Researcher: A proline sits in a loop of our target, a bacterial sugar epimerase, and a nanobody is modelled against that loop and its neighbours. Numbering runs sequentially along each chain, without an antibody scheme.

Target: MSGPRLIPGGLHRDARGEVRFVNDFGLEGVDRFYAVSPATVGEVRGWVGHLREAKWFFVTRGVIEVGVVRPKVWGQVSANDEIQRFRLDADHPAILEVPPGHYTGSVARTGGAILLVFSTGKMADAKTDDFRMPSVAWEISE

Starting nanobody: QVQLVESGGGLVQAGGSLRLSCAASGSTISDYDTGWYRQAPGKQRELVAAIDISGNIVYADSVKGRFTLSRDNAKNTVYLQMNSLKPEDTAVYYCNVNRYRLYWGQGTQVTVSS

A model of the two together, with the target as the first chain:
């Protein structure tokens, strides 16, 4: 499985308002979604990992930085684990696609940010594919 | 305002032991995830051990079996017991807590002589 990638989108603005879109994201395989509204700028939410579930991240307001880790050994932290960092900015719409086999963590960089998360798998199946690590296990930003 | 104060560092011979403390004020550490990181000269800061609010603990591979993280809620303190120390463990050790943002202590130097 390859790593995370950005699917670029766009923003159209006129007298009636704004449309944020990502036309190359076809929602194939998405079974559910939810919205995250972080209460606090700078607080890391995470780390959550899935071995079977894929996720797609989309910021509708503000800026959220997402860290993605494919650990050398699942469920462990190794000194040379690589953290990939993605700045998701509502003013430059994009979908971050995260394949199975990764942990993700997020941190709001602006107040009032809203993150949509799309995922594969039904809620009942999520219980057996929900792996947690302390929020301080990997450092998203300095 | 959260403040973290590390202590317990020092000079020790290889094979020896040290116990680091991270005393917190302005926050109840059992309510938040807490970690120990270290940074050797010229290297990136790396995780040593972390504990979440449920009490689950993770260790870096390089210290597993030698270091033990514990938490004393009555003293609002997190400890790192470091046994079988090696020269490669020489670093400044920092604790952090994830409350509203990451808070870091000032660090404590650990030096392991061969």
């Amino acid at each position: 499985m390859s790593g995370p990638r950005l699917i670029p989108g766009g923003l159209h603005r006129d007298a009636r308002g704004e449309v944020r879109f990502v036309n190359d994201f076809g929602l194939e395989g998405v079974d559910r979604f939810y919205a995250v509204s972080p209460a606090t700028v700078g607080e890391v939410r995470g780390w959550v990992g899935h071995l079977r579930e894929a996720k797609w991240f989309f910021v509708t307001r503000g800026v959220i930085e997402v860290g993605v880790v494919r650990p050398k050994v699942w469920g462990q932290v190794s000194a040379n684990d690589e953290i990939q960092r993605f700045r998701l900015d509502a003013d430059h719409p994009a979908i971050l696609e995260v394949p199975p086999g990764h942990y993700t963590g997020s941190v709001a960089r602006t107040g009032g940010a809203i993150l949509l998360v799309f995922s594969t798998g039904k809620m009942a199946d999520a219980k057996t594919d929900d792996f947690r690590m302390p929020s301080v296990a990997w450092e998203i930003s300095e | 305002q959260v403040q973290l104060v590390e202590s317990g560092g020092g000079l020790v011979q290889a094979g020896g032991s040290l116990r680091l403390s991270c005393a917190a004020s302005g926050s109840t550490i059992s309510d938040y995830d807490t970690g120990w990181y270290r940074q050797a000269p010229g290297k990136q800061r790396e995780l040593v051990a972390a504990i979440d609010i449920s009490g689950n603990i993770v260790y870096a591979d390089s210290v597993k079996g030698r270091f033990t993280l514990s938490r004393d809620n009555a003293k609002n303190t997190v400890y790192l017991q470091m046994n079988s120390l090696k020269p490669e463990d020489t670093a400044v050790y920092y604790c952090n807590v994830n409350r509203y943002r990451l808070y870091w202590g000032q660090g404590t130097q650990v030096t392991v002589s061969s």

Modeller: The structures are computed, as is every verdict on whether binding rises, falls or holds; nothing is measured.

Researcher: The first step is T34S in CDR1, where the binder's Thr34 grazes the target's Val136. Does predicted binding go down?

Modeller: No, it goes up, making this the current lead. Ser34 still only grazes Val136, and the binder's Asp33 loses contact with the target's Pro134. The contacts don't explain the gain.

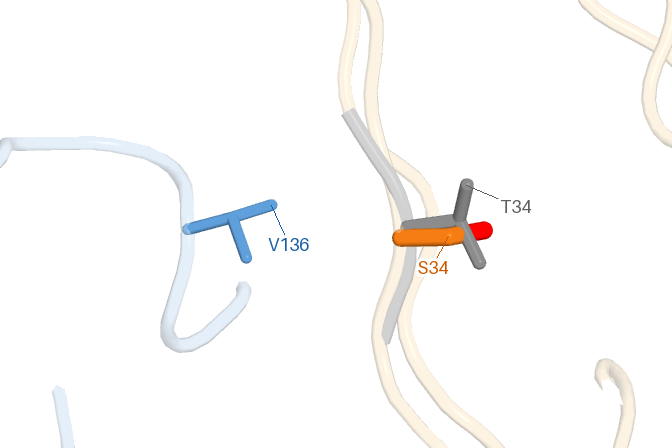
T34S beside the target's Val136, with the old side chain gray, the new one orange and target residues blue. Throughout, dashed lines are the polar contacts of just the one model drawn; only those that persist from model to model count as bonds in the text.

Researcher: In CDR3, Tyr100 rests against the target's Thr40 and hydrogen-bonds through its backbone to Glu43. I only have budget for improvements. Does Y100R qualify?

Modeller: It qualifies; predicted binding rises, and it joins the current lead. Arg100 keeps the Thr40 contact and one of the backbone bonds to Glu43. A positive charge may suit that acidic neighbour, though no salt bridge appears.

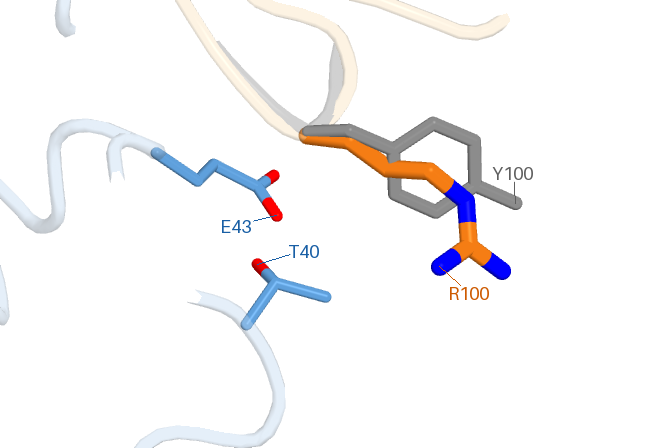
Y100R with the target's Thr40 and Glu43.

Researcher: CDR3's Asn98 touches the target's Val44 and hydrogen-bonds to its backbone and to Ser135. Is N98R neutral?

Modeller: No, it is predicted to be very detrimental, and the nanobody has no reliable placement. Asparagine's short amide links two target loops, a job for which arginine is probably too long.

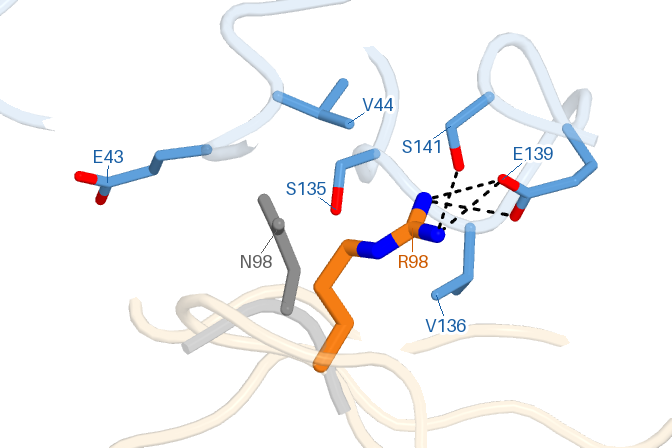
N98R amid the target's Glu43, Val44, Ser135 and Val136.

Researcher: Val58 in CDR2 lies against the target's Met133 and Pro134. Is the binder improved by V58F?

Modeller: It appears not; predicted binding worsens. Phe58 touches the same pair, but the nanobody shifts. Its Arg45 loses a salt bridge to the target's Glu139, and its Asp61 loses hydrogen bonds to Val77 and Ser78. New contacts, including the binder's Gln44 with Ala79 and Asn80, apparently don't compensate. The ring seems too bulky for the original fit.

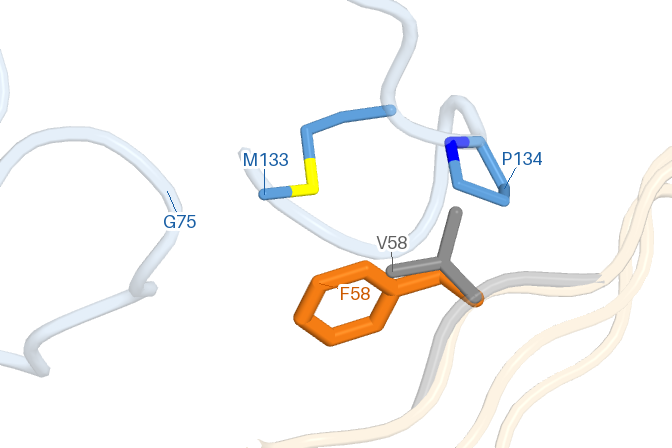
V58F near the target's Met133 and Pro134, with the old binder laid onto the new pose.

Researcher: Now V58F comes with S34R, replacing the serine that brushes the target's Val136. Would the pair mature affinity?

Modeller: No, it sharply erodes predicted affinity. Both positions keep their contacts, but the nanobody shifts again. Its Leu102 gains the target's Val136 and Glu139, while its Arg45 salt bridge, Asp52 contact with Pro134 and Asp61 bond to Val77 disappear. Since V58F alone costs less, Arg34 probably adds to the damage.

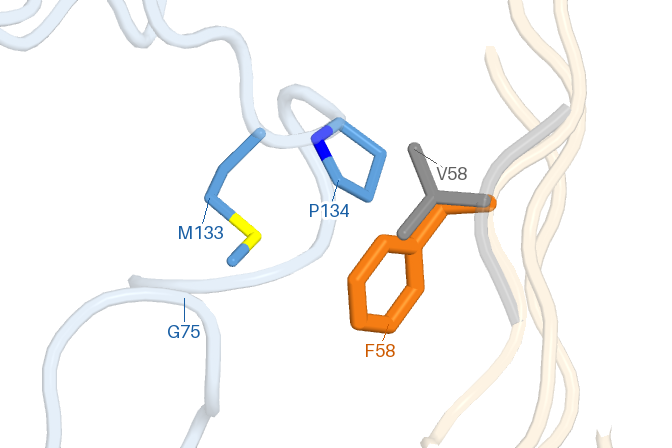
V58F in the double variant, near the target's Met133 and Pro134, with the old binder laid onto the new pose.

Researcher: CDR1's Tyr32 has no lasting target contact, and CDR2's Asn56 just reaches the target's Pro134. Y32S with N56F would impair recognition. True?

Modeller: Not true; predicted recognition improves, and both enter the current lead. Ser32 makes no lasting contact either, while Phe56 settles against Pro134. The binder's Leu102 gains a backbone bond to the target's Gly42, and its Asp61 loses one to Val77. Aromatic rings pair well with proline, a plausible explanation, but neither substitution appears alone to claim the credit.

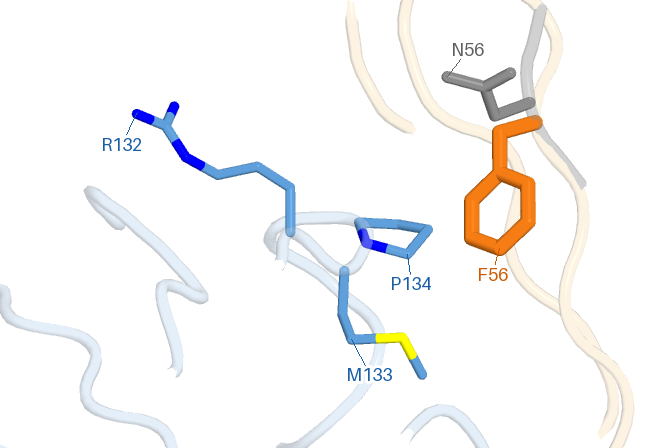
N56F beside the target's Arg132, Met133 and Pro134.

Researcher: CDR2's Tyr59 skims the target's Val77, and CDR3's Asn96 presses on Val136. After Y59N with N96G, does predicted binding fall?

Modeller: Yes, it falls. Asn59 still skims Val77, and the binder's Asp61 regains its bond there, but Gly96 has no side chain to reach Val136. That lost packing may be the cost, although the two effects can't be separated.

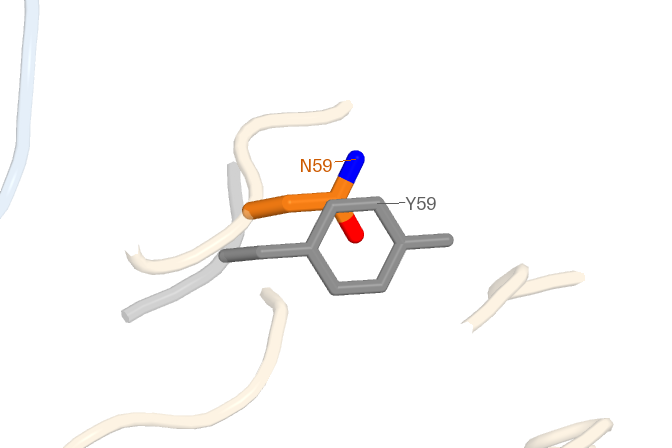
Y59N, with no target residue close enough to be drawn.

Researcher: Back to the binder's Ser34, on the fringe of the target's Val136. Does S34G earn a place in my budget?

Modeller: It doesn't; predicted binding is flat, so serine stays. Glycine keeps the same faint contact, suggesting that the hydroxyl contributes little.

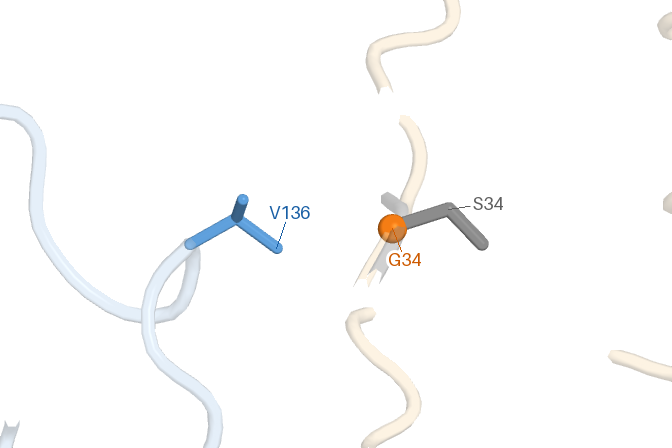
S34G beside the target's Val136.

Researcher: CDR3's Leu102 shares a backbone hydrogen bond with the target's Gly42. Is L102I neutral?

Modeller: Yes, about neutral in the prediction. Ile102 trades that bond for packing against the target's Val44, and the binder's Ala50 loses touch with Val136. The changes may roughly cancel, and leucine remains.

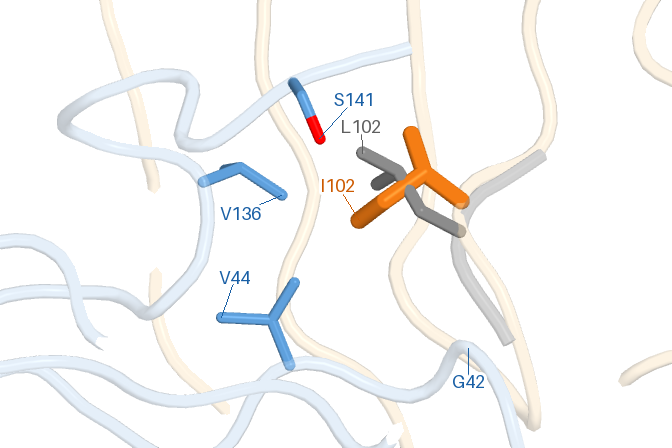
L102I among the target's Gly42, Val44 and Val136.

Researcher: Ile53 in CDR2 makes no consistent contact with the target. Does I53T improve the binder?

Modeller: It appears not; predicted binding hardly changes. Thr53 doesn't engage the target either, which probably explains the tolerance. The binder's Phe56 picks up the target's Met133 without evident benefit, and the current lead stands.

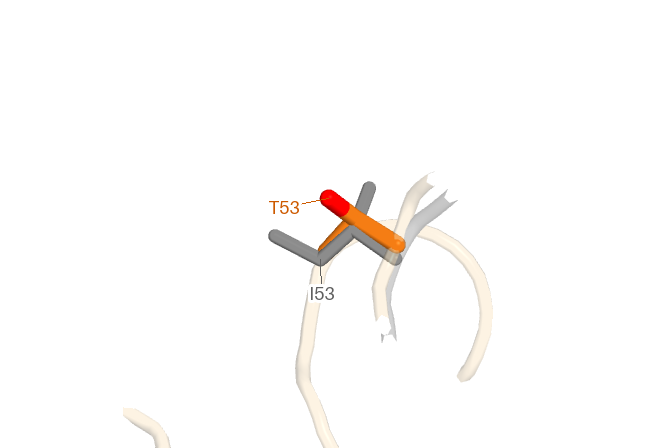
I53T, with no target residue near enough to show.

Researcher: This step pairs S30A, at a CDR1 serine with no stable target contact, and L102I, at the leucine bonded to the target's Gly42. Is that affinity-maturing?

Modeller: No, predicted affinity stays flat. Ala30 remains uninvolved, and Ile102 again swaps Gly42 for Val44. The binder's Arg100 gains a backbone bond to Glu43 and loses one to Thr40, while its Ala50 and Asp61 release Val136 and Ser78. Neither substitution is kept.

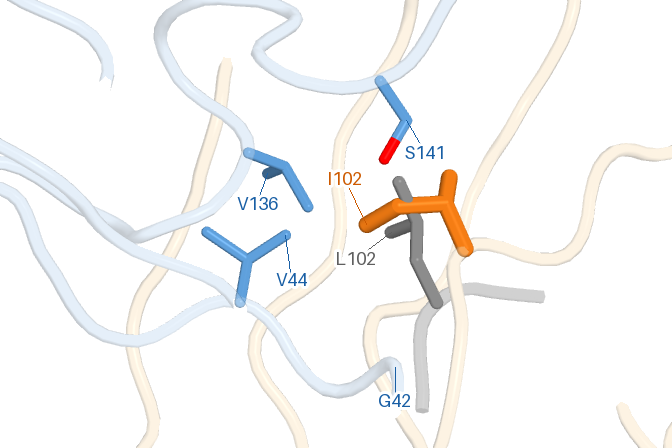
L102I in the double variant, with the target's Gly42, Val44 and Val136.

Researcher: CDR1's Asp33 lies against the target's Ser135, hydrogen-bonding to its side chain and backbone. D33V would impair recognition. True?

Modeller: True, predicted recognition is severely impaired, with no dependable pose. Valine's side chain cannot accept hydrogen bonds, so it probably leaves Ser135 short of partners.

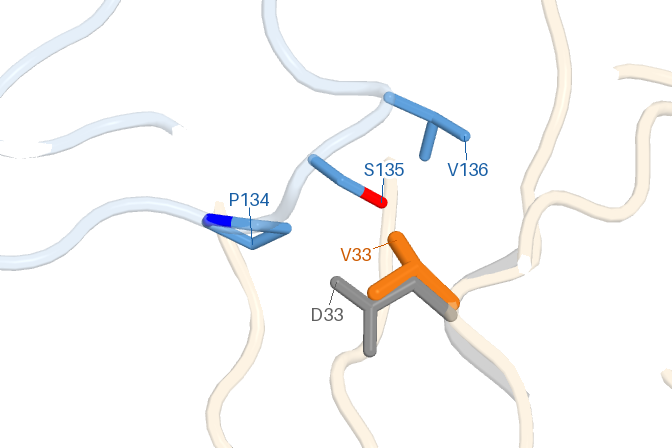
D33V near the target's Pro134, Ser135 and Val136, with the variant laid onto the earlier design's pose.

Researcher: Return to the binder's Asn98, which links the target's Val44 and Ser135. With N98F, does predicted binding drop?

Modeller: Yes, steeply, and no convincing complex emerges. Phenylalanine and arginine differ in chemistry, yet both are larger than asparagine and lack its amide. That suggests the position needs compact, precisely placed hydrogen bonding.

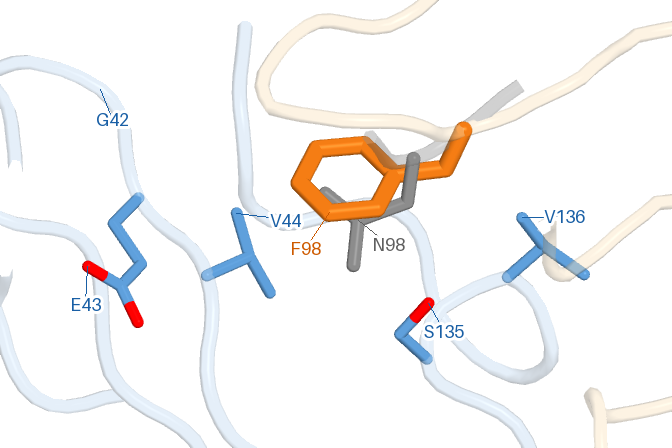
N98F amid the target's Glu43, Val44, Ser135 and Val136.

Researcher: What about L102Q, at the binder's backbone link to the target's Gly42? Does it qualify as an improvement?

Modeller: It doesn't; predicted binding is level, so it isn't kept. Gln102 retains the bond and adds contact with Val44, while the binder's Tyr37 gains packing on Val136. With leucine, isoleucine and glutamine faring alike, this side chain seems to matter little.

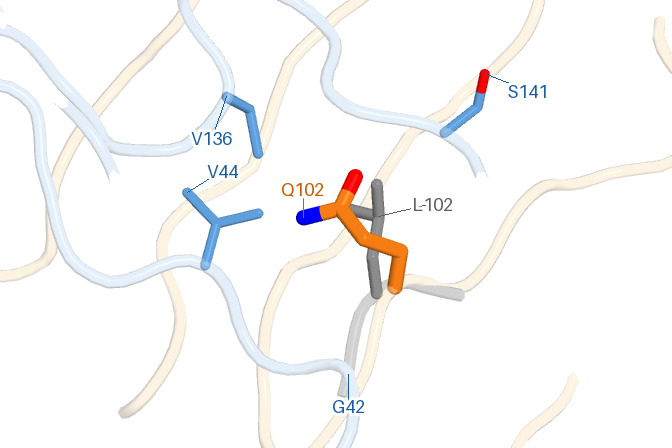
L102Q among the target's Gly42, Val44 and Val136.

Researcher: The binder's Asp33 hydrogen-bonds to the target's Ser135, and its Asp52 in CDR2 leans on Pro134. Is D33W with D52S neutral?

Modeller: No, it is predicted to be highly detrimental, leaving no trustworthy pose. Tryptophan, like valine, removes the carboxylate that holds Ser135, which could be enough to explain this. The effect of D52S alone is unknown.

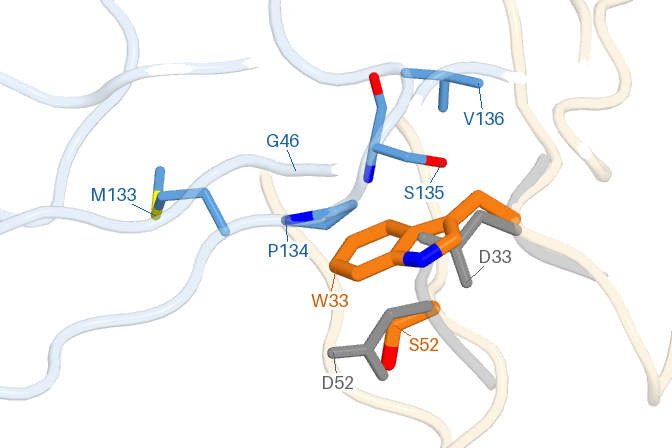
D33W and D52S near the target's Met133, Pro134 and Ser135, with the variant laid onto the earlier design's pose.

Researcher: Which design comes out best overall?

Modeller: The one carrying Y32S, T34S, N56F and Y100R. It is predicted to bind far better than the start, with a confidently modelled interface.

Final nanobody: QVQLVESGGGLVQAGGSLRLSCAASGSTISDSDSGWYRQAPGKQRELVAAIDISGFIVYADSVKGRFTLSRDNAKNTVYLQMNSLKPEDTAVYYCNVNRRRLYWGQGTQVTVSS

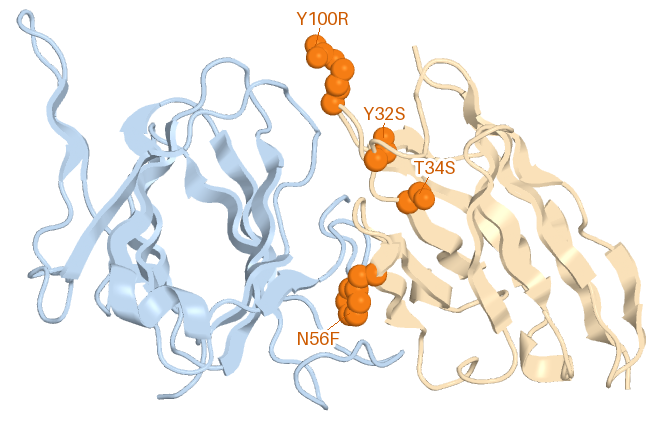
The whole final complex, with the target pale blue, the binder pale orange and side chains that differ from the start as orange spheres.

Researcher: So what does this target want from a binder?

Modeller: Above all, the predictions favor short polar side chains at the target's Ser135: the binder's Asp33, and its Asn98, which also holds Val44. Around the target's Pro134 they favor close packing from Ala50, Asp52, Val58 and Phe56, though that ring's benefit is seen only alongside Y32S.

In CDR3, they favor arginine over tyrosine at position 100, near the target's Thr40 and Glu43, and probably Asn96 against Val136. The binder's framework completes the interface, with Tyr37, Arg45 and Trp104 meeting the target's Glu139, Leu47 on Val77 and Ala137, and Asp61 bonded to Ser78.

Binder position 34 does best with serine or glycine, while 30, 53 and 102 tolerate the substitutions tried. The predictions argue against hydrophobic or bulky replacements at 33 and 98, phenylalanine at 58, and probably arginine at 34.